Client: The target is a bacterial phosphopantetheine adenylyltransferase: MAVAVYPGRFDPVTNGHLDITQRAAAMFEQLVVAVYDMPDAVFPIEERVMMFEEAVKNLPNVIVKSFSGLVVAFAREEKANVLVRGIRAFTDFEAEFDMALMNKKMAPEIESVYLMASLEHLFVSGRRIREVANLGYDASDLVPPHVAEALRRKFNC

The starting antibody Fv is: VH: QVQLVESGPEMRKPGESLKISCKTSGYTFTDYFIAWVRQLPGKGLQWMGIIAPYIDLARYHPSVQGHVTMSTDSSLTTAYLQWSSLKASDTGIYYCARNASQNGGKILLASWGQGTLVTVSS VL: DIQLTQSPDSLAVSLGERATINCKSSQSINSKTRTENGLAWYQHKSGQPPKLLFFWKSNQFSGVSDRFSGSGSGTDFTLTIDNLQAEDVALYYCQHWGHRPLNFGQGTKLEIK

Computed backbone of the complex, before any changes:
């Protein structure tokens, strides 16, 4: 079985991300969740890594790491030959398709695999979670409990 | 001025519990991480783990996972290291340290406590 | 897990001379795709807590002598102390900024010859 990389912002990790993670972990020998380091994130990079690690602590073949730069370069360093992506809606497909073509051009040996979001997670994204939490919404049904607590502290809910 | 003041020396017997503290001042407690580093007799420095007070999560070196617990009290700006059951092999000096970078990116240990001597013997 | 091996275990150098301490990692560190990539050096004098000297890909910290410098790539890193002074007698440790656990090297004892 192959090593796969699941890249994303995960600012924060959501139940939708975890659904994809669990399904991908069942398909591959090892799954590396790759948290993209960006300066404008709501949560600092190490906190995002810790929150994801806590959420997947019962998945022994999942490792969470941070990265910057090109995802295919990171995948090569991890000796991974698969990138895992989630698709929530048809409009995501065009952006994901363009990204997949670019990644394939840069690293022909690395394949992209796409997992459709489950119906209950179809419209849940980290961005949407941050938006509604900032407006006072309790996101505890959309994220793990420790993430819900972190959001409450961040936004004074 | 950043300060980390650790609790005083402790003597215990194997099987006893212990909780040592690291009182911080001079910075915003929840903006930084606290690491614990130990030095056992005749050994070098050993990273034990790190705790992020803001999200209340800790990560441990595999050699101490399940043996120690790290916690914080943000209202007291204090970090804790505790054992439910000490072993003689836990005898050593325990340092708390704060990372250098605000915003959580780098876990370089810039500010250190003076160390707590823990002695565990029959 | 990333392991760090320092060499030598101890070193004796004459005052005013150059001391060189090596640190080798079990995996490549200095990668452009990893935000945790890097190596730090610490000085530990008896009866004091350890002191951070600097880390790879950054300038030395304020209050650290210009005599200390770091170099290296991939898996091999070096701490150099020029014009050795008596106050430089200490244990020296490398530590990585890779994936946890953030292990230290075993330490190198520096003495005056």
């Amino acid at each position: 079985m192959a090593v796969a990389v699941y890249p994303g912002r995960f600012d924060p990790v959501t139940n939708g991300h975890l659904d994809i993670t669990q399904r991908a972990a069942a398909m591959f020998e090892q799954l590396v969740v790759a948290v993209y380091d960006m300066p404008d994130a709501v949560f600092p990079i190490e906190e995002r890594v810790m929150m994801f690690e806590e959420a997947v602590k019962n998945l022994p073949n999942v490792i969470v790491k941070s990265f910057s730069g090109l995802v295919v370069a990171f995948a090569r360093e991890e000796k991974a030959n698969v990138l895992v992506r989630g698709i929530r809606a048809f409009t995501d497909f065009e952006a994901e398709f363009d990204m997949a073509l670019m990644n394939k051009k840069m690293a022909p040996e690395i394949e992209s695999v796409y997992l459709m979001a489950s119906l209950e997670h179809l419209f849940v994204s980290g961005r949407r979670i941050r938006e509604v939490a900032n407006l006072g919404y309790d996101a505890s049904d959309l994220v793990p409990p420790h993430v819900a607590e972190a959001l409450r502290r961040k936004f004074n809910c | 001025q950043v300060q980390l003041v650790e609790s005083g020396p402790e003597m215990r017997k194997p099987g006893e519990s212990l909780k040592i503290s690291c009182k911080t001042s001079g910075y915003t407690f929840t903006d930084y991480f606290i690491a614990w580093v130990r030095q056992l007799p005749g050994k070098g420095l050993q990273w034990m783990g790190i705790i992020a007070p803001y999200i209340d999560l800790a990560r441990y070196h595999p050699s101490v996972q399940g043996h120690v617990t790290m916690s914080t009290d943000s209202s007291l700006t204090t970090a804790y290291l505790q054992w439910s059951s000490l072993k003689a092999s836990d005898t050593g000096i325990y340092y708390c340290a704060r990372n250098a970078s605000q915003n959580g990116g780098k876990i370089l240990l810039a500010s250190w406590g003076q160390g707590t001597l823990v002695t565990v013997s029959s | 897990d990333i392991q760090l091996t320092q060499s030598p275990d101890s070193l004796a150098v004459s005052l005013g001379e150059r001391a060189t301490i090596n640190c080798k990692s079990s995996q490549s560190i200095n990668s452009k795709t990893r935000t945790e990539n890097g190596l730090a050096w610490y000085q530990h004098k008896s009866g004091q807590p350890p002191k951070l000297l600097f880390f790879w890909k950054s300038n030395q910290f304020s209050g650290v002598s210009d005599r200390f410098s770091g170099s290296g790539s991939g898996t091999d890193f070096t701490l150099t102390i020029d014009n050795l002074q008596a106050e430089d007698v200490a244990l020296y440790y490398c530590q990585h900024w890779g994936h946890r656990p953030l292990n230290f090297g075993q330490g190198t004892k520096l003495e005056i010859k």

Where do they meet?

Consultant: Numbering is sequential along each chain. Heavy CDR-H1 and CDR-H2 face a helical patch where target M50 and M51 lie among E46, E47, E53 and E54, with R153 and K154 nearby. Light CDR-L3 also reaches E46 and E53, while CDR-L1 meets target S68, A73, F74, E77 and E78. All structures and binding outcomes here are computed, not measured. Each mutant is compared with the reference, the best design so far.

Client: Can heavy L57F out-bind the starting reference?

Consultant: No, it is predicted to fall far short. Heavy L57, in CDR-H2, rests against target M50, M51 and E54. The mutant has no reliable modelled pose, so its contacts are unknown, but a rigid ring may be too bulky there.

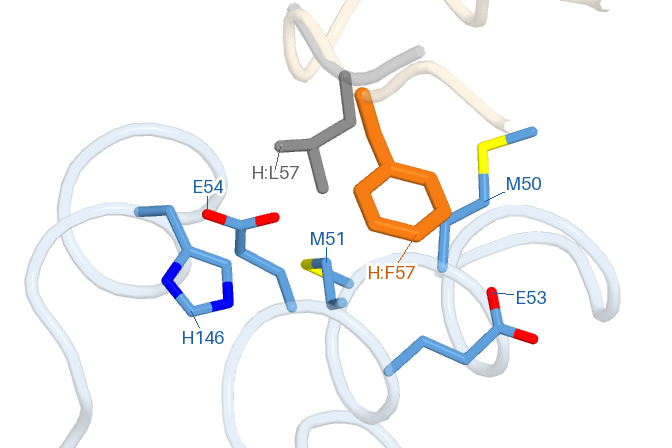
Heavy L57F overlaid on the reference pose near target M50, M51 and E54, with the old side chain gray, the new one orange and target residues blue. Only one of the repeated predictions is pictured each time, with dashes for its possible hydrogen bonds; the text counts only contacts that most of the models share.

Client: Any binding penalty from heavy I55F/D56N?

Consultant: Yes, a large predicted penalty. In CDR-H2, I55 nestles against target E47, M50 and M51, while D56 grazes R153. The mutant cannot be placed with confidence. Crowding by phenylalanine or loss of the negative charge could be responsible.

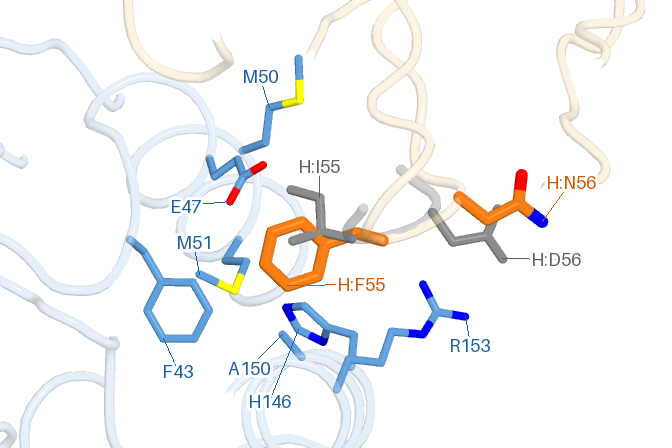
Heavy I55F/D56N overlaid on the reference pose near target E47, M50, M51 and R153.

Client: Does light T33V compromise recognition of the target?

Consultant: No, predicted recognition is about the same. Valine keeps this CDR-L1 residue's backbone hydrogen bond with target S68 and its contacts with A73, F74 and E77. It loses the hydroxyl's bond to E77, which therefore seems dispensable.

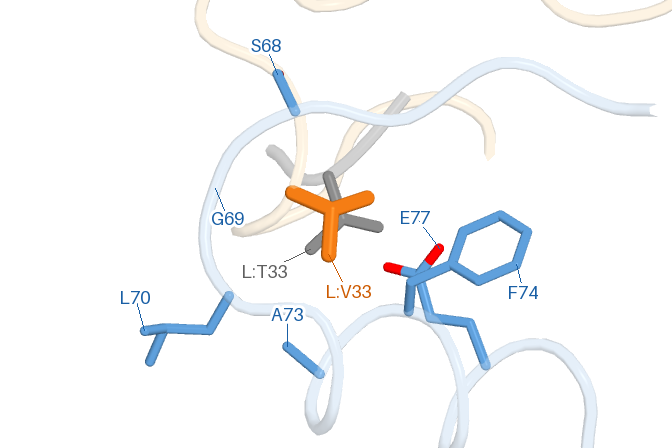
Light T33V beside target S68, A73, F74 and E77.

Client: Can light R100K beat the reference?

Consultant: No, it is predicted to bind less well. Lysine keeps both CDR-L3 salt bridges, to target E46 and E53. Elsewhere, heavy I55 and R59 lose contact with target M50, while heavy F33 gains it and heavy L57 reaches target H146. That rearrangement may matter, but the local contacts don't explain the drop.

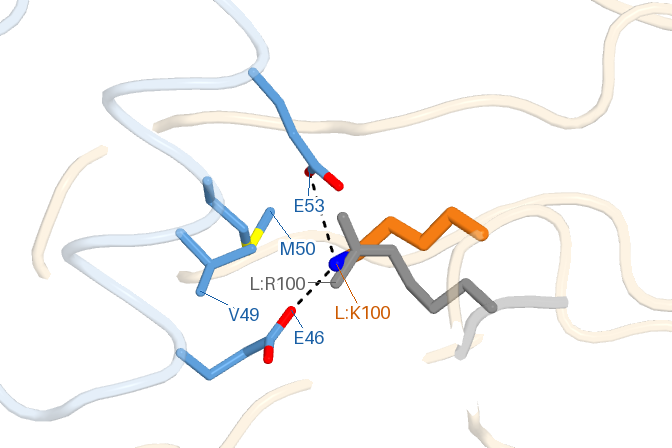
Light R100K beside target E46 and E53.

Client: Any penalty from heavy Y54T/R59T?

Consultant: Yes, a predicted penalty. In CDR-H2, threonine 54 hydrogen-bonds to target E47 but gives up tyrosine's contacts with R153 and K154. Threonine 59 loses arginine's salt bridges to target E53 and E54 and its bond to the M50 backbone. Light R34 loses its salt bridges too, though heavy D56 gains one with target R153. Lost charge pairing is a plausible cause, but neither substitution is isolated.

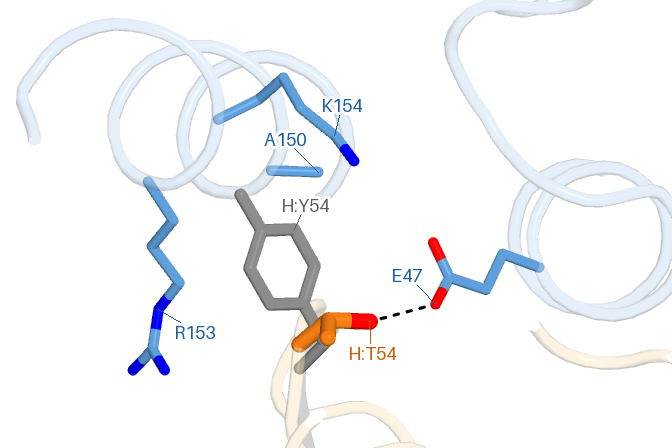
Heavy Y54T beside target E47, R153 and K154.

Client: Does heavy Y54R compromise recognition?

Consultant: No, predicted recognition improves, and this mutant becomes the reference. Arginine trades tyrosine's hydrogen bonds to target R153 and K154 for a salt bridge with E47, and heavy I55 gains contact with target A150. The new charge pair seems to outweigh both the nearby positive charge of K154 and the bonds that light S31 and R34 lose to target E77.

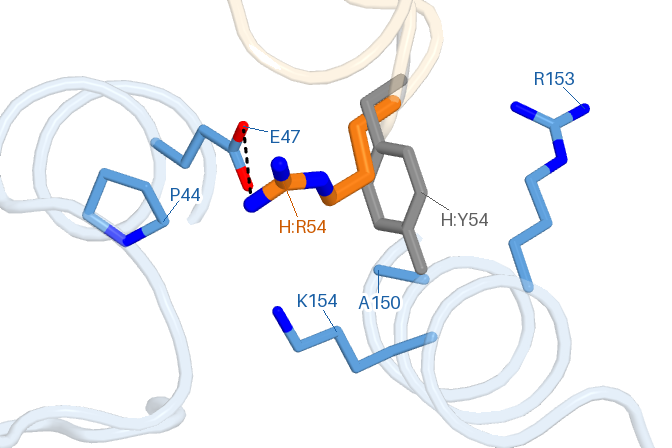
Heavy Y54R beside target E47, R153 and K154.

Client: Can light R34Y out-bind this new reference?

Consultant: No, the prediction is a tie. In this reference, R34 of CDR-L1 only brushes target S66 and S68. Tyrosine lies against F74 and E77 and hydrogen-bonds to E78 and, through its backbone, S68. The extra contacts bring no evident gain, so R34 stays.

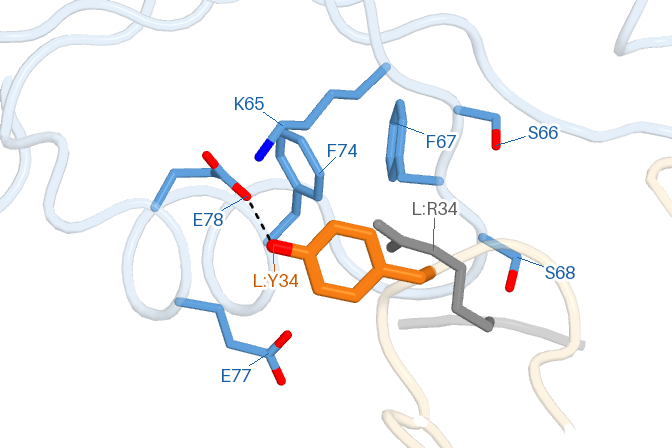
Light R34Y beside target S68, F74, E77 and E78.

Client: Is there a binding cost to heavy P53E/R59V?

Consultant: Yes, a large predicted cost, and no dependable pose emerges. P53 only skims target R153, but proline may shape CDR-H2. Valine cannot reproduce R59's salt bridges to target E53 and E54, and the added glutamate brings negative charge toward an acidic patch. Either substitution could be to blame.

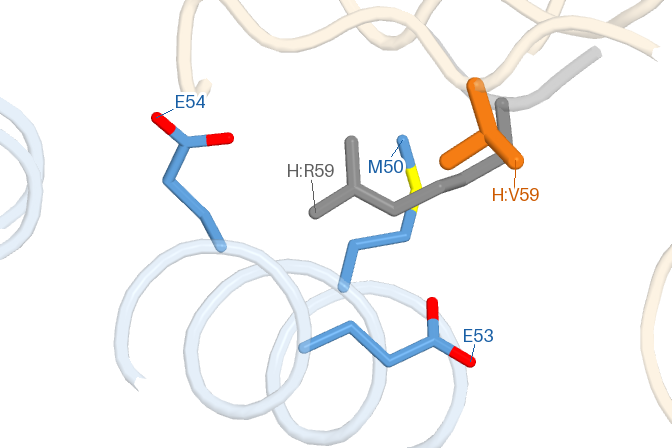
Heavy R59V beside target M50, E53 and E54.

Client: Does heavy D56W weaken recognition?

Consultant: No, predicted recognition is essentially unaffected. Aspartate hardly reaches target R153, whereas tryptophan lies against it. This CDR-H2 position apparently has room for bulk and no need for a negative charge. The reference stands.

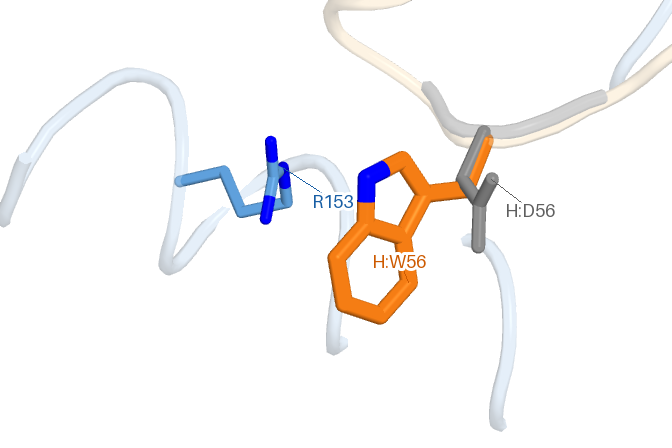
Heavy D56W beside target R153.

Client: With heavy R54 in place, can light R100K outdo the reference?

Consultant: No, it is predicted to tie. Lysine again keeps the salt bridges to target E46 and E53, while heavy I55 loses contact with target M50 and M51. The contacts don't show why the earlier penalty disappears. Lysine helps in neither background, so R100 stays.

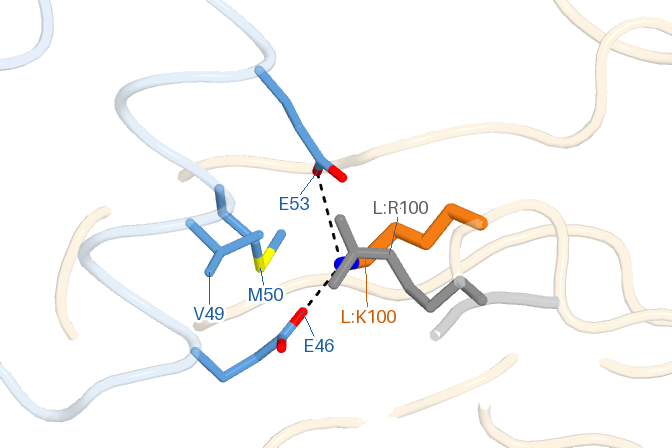
Light R100K in the heavy R54 background, beside target E46 and E53.

Client: Any penalty from heavy R54Y with light R34T?

Consultant: Yes, predicted binding suffers. Tyrosine recovers contacts with target R153 and K154 but forfeits the E47 salt bridge, and heavy I55 leaves target A150. Light residue 34 is marginal before and after. The reversal at heavy 54 is the likelier cause, since Y54R alone is favorable.

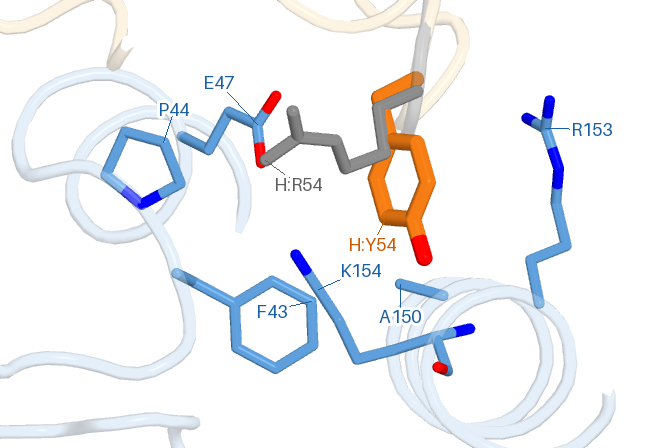
Heavy R54Y beside target E47, R153 and K154.

Client: Does heavy R54K/L57F compromise recognition?

Consultant: Yes, severely in the prediction, with no trustworthy pose. The substitutions alter both the salt bridge partner of target E47 and the leucine against M50, M51 and E54. L57F alone is already very damaging in the starting design, so this says little about lysine at heavy 54.

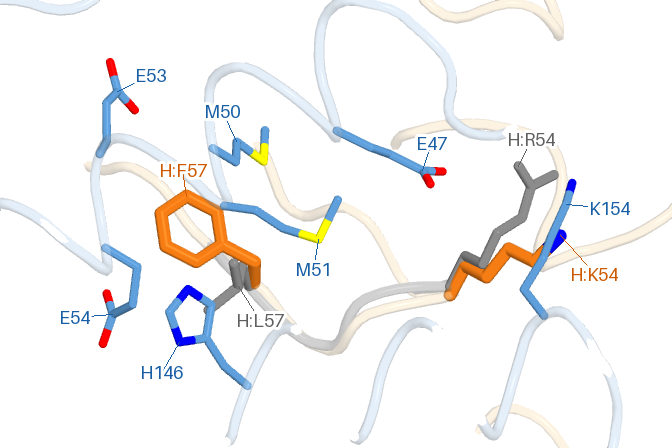
Heavy R54K/L57F overlaid on the reference pose near target E47, M50, M51 and E54.

Client: Can light N30L/T33S bind better than the reference?

Consultant: No, they come out about level in the prediction. In CDR-L1, residue 30 has no lasting target contact either way. Serine 33 keeps hydrogen bonds to target S68 and E77 and still touches F74, but loses A73. Threonine's methyl group appears dispensable too.

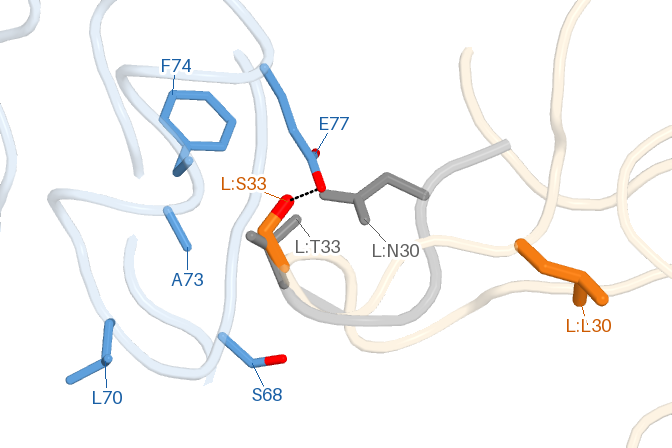
Light N30L/T33S with target S68, A73, F74 and E77.

Client: Any penalty from heavy F33Y with light K32E?

Consultant: None; it's a predicted bonus, and both substitutions enter the reference. In CDR-H1, tyrosine keeps the ring against target E46 and E47 and adds a hydrogen bond to E47. In CDR-L1, K32 grazes target S68 and E77, while glutamate makes no persistent contact. However, light S31 regains its bond to target E77, and light R34 forms salt bridges with E77 and E78. Either substitution, or both, could supply the gain.

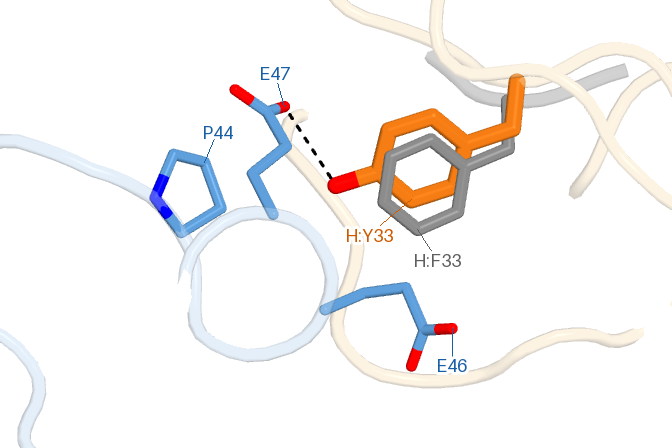
Heavy F33Y beside target P44, E46 and E47.

Client: Does light S31T impair recognition?

Consultant: No, predicted recognition hardly changes. Threonine keeps serine's hydrogen bond to target E77 and adds some packing there. Neighboring CDR-L1 backbone also bonds to E77, while light R34 loses target F74. Either small hydroxyl side chain seems adequate, and S31 stays.

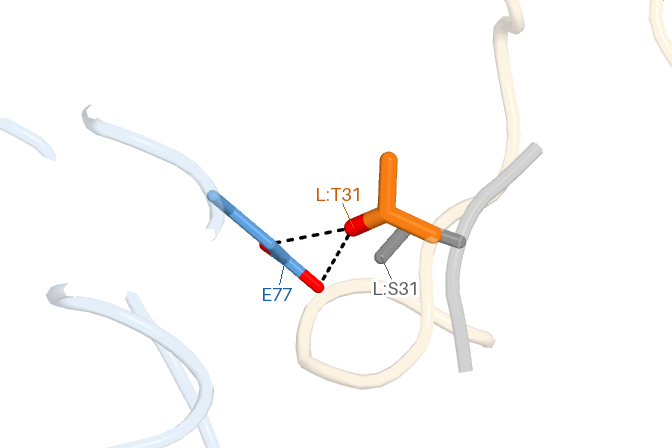
Light S31T beside target E77.

Client: Can heavy L57I/N99T out-bind the reference?

Consultant: No, it is predicted to fall short. Isoleucine retains target M50 and M51 but loses E54, and residue 99 in CDR-H3 has no stable target contact before or after. Light R34 also loses target F74 and its E77 salt bridge. Leucine's shape may fit better, though an indirect effect of N99T is possible.

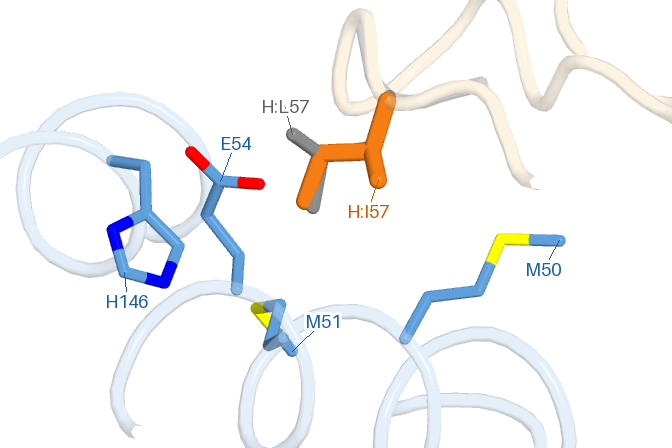
Heavy L57I beside target M50, M51 and E54.

Client: Any penalty from light N30L alone?

Consultant: None is predicted, and no bonus either. Neither side chain engages the target consistently. Light R34 loses target F74 and both salt bridges while the light E32 backbone gains a bond to target E77, suggesting that these CDR-L1 contacts can shift at little cost.

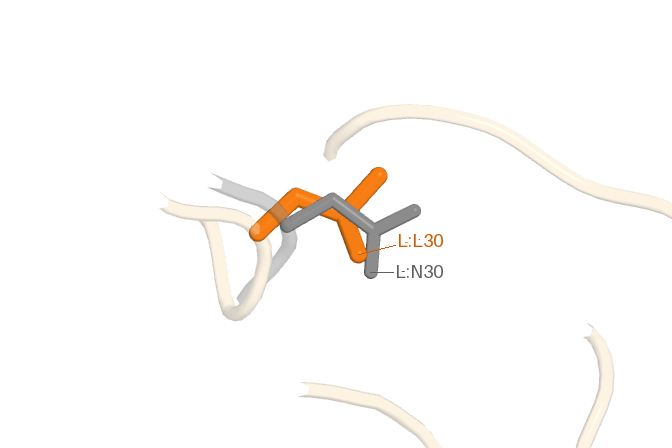
Light N30L, with no target residue close enough to draw.

Client: Which design is best overall?

Consultant: The one carrying heavy F33Y/Y54R and light K32E. It is predicted to bind far better than the start, with moderate confidence in the modelled interface.

Its sequence is: VH: QVQLVESGPEMRKPGESLKISCKTSGYTFTDYYIAWVRQLPGKGLQWMGIIAPRIDLARYHPSVQGHVTMSTDSSLTTAYLQWSSLKASDTGIYYCARNASQNGGKILLASWGQGTLVTVSS VL: DIQLTQSPDSLAVSLGERATINCKSSQSINSETRTENGLAWYQHKSGQPPKLLFFWKSNQFSGVSDRFSGSGSGTDFTLTIDNLQAEDVALYYCQHWGHRPLNFGQGTKLEIK

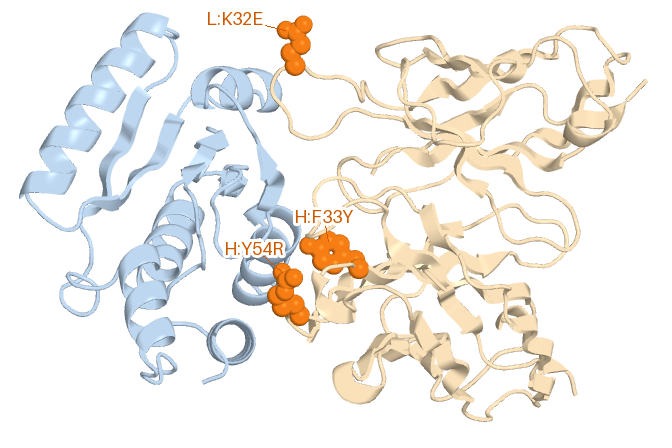
The final complex, target pale blue and binder pale orange, with heavy F33Y/Y54R and light K32E as orange spheres.

Client: So what does this target want from a binder?

Consultant: The predictions favor positive side chains facing its glutamates, around a snug aliphatic center. Heavy R54 pairs with target E47, the clearest single gain. Heavy R59 pairs with target E53 and E54, and light R100 with E46 and E53, where arginine is a safer choice than lysine. Heavy Y33 adds a hydrogen bond to target E47, though its predicted benefit is inseparable from light K32E. Heavy I55 and L57 cover target M50 and M51.

The predictions argue against phenylalanine at heavy 57. They also urge caution over a ring at heavy 55, isoleucine at heavy 57 or removing heavy R59, though those appear only in combinations. Heavy 56 and light 30, 31, 33 and 34 tolerate the substitutions tried without predicted gain, so extra contacts there are not enough to improve a design.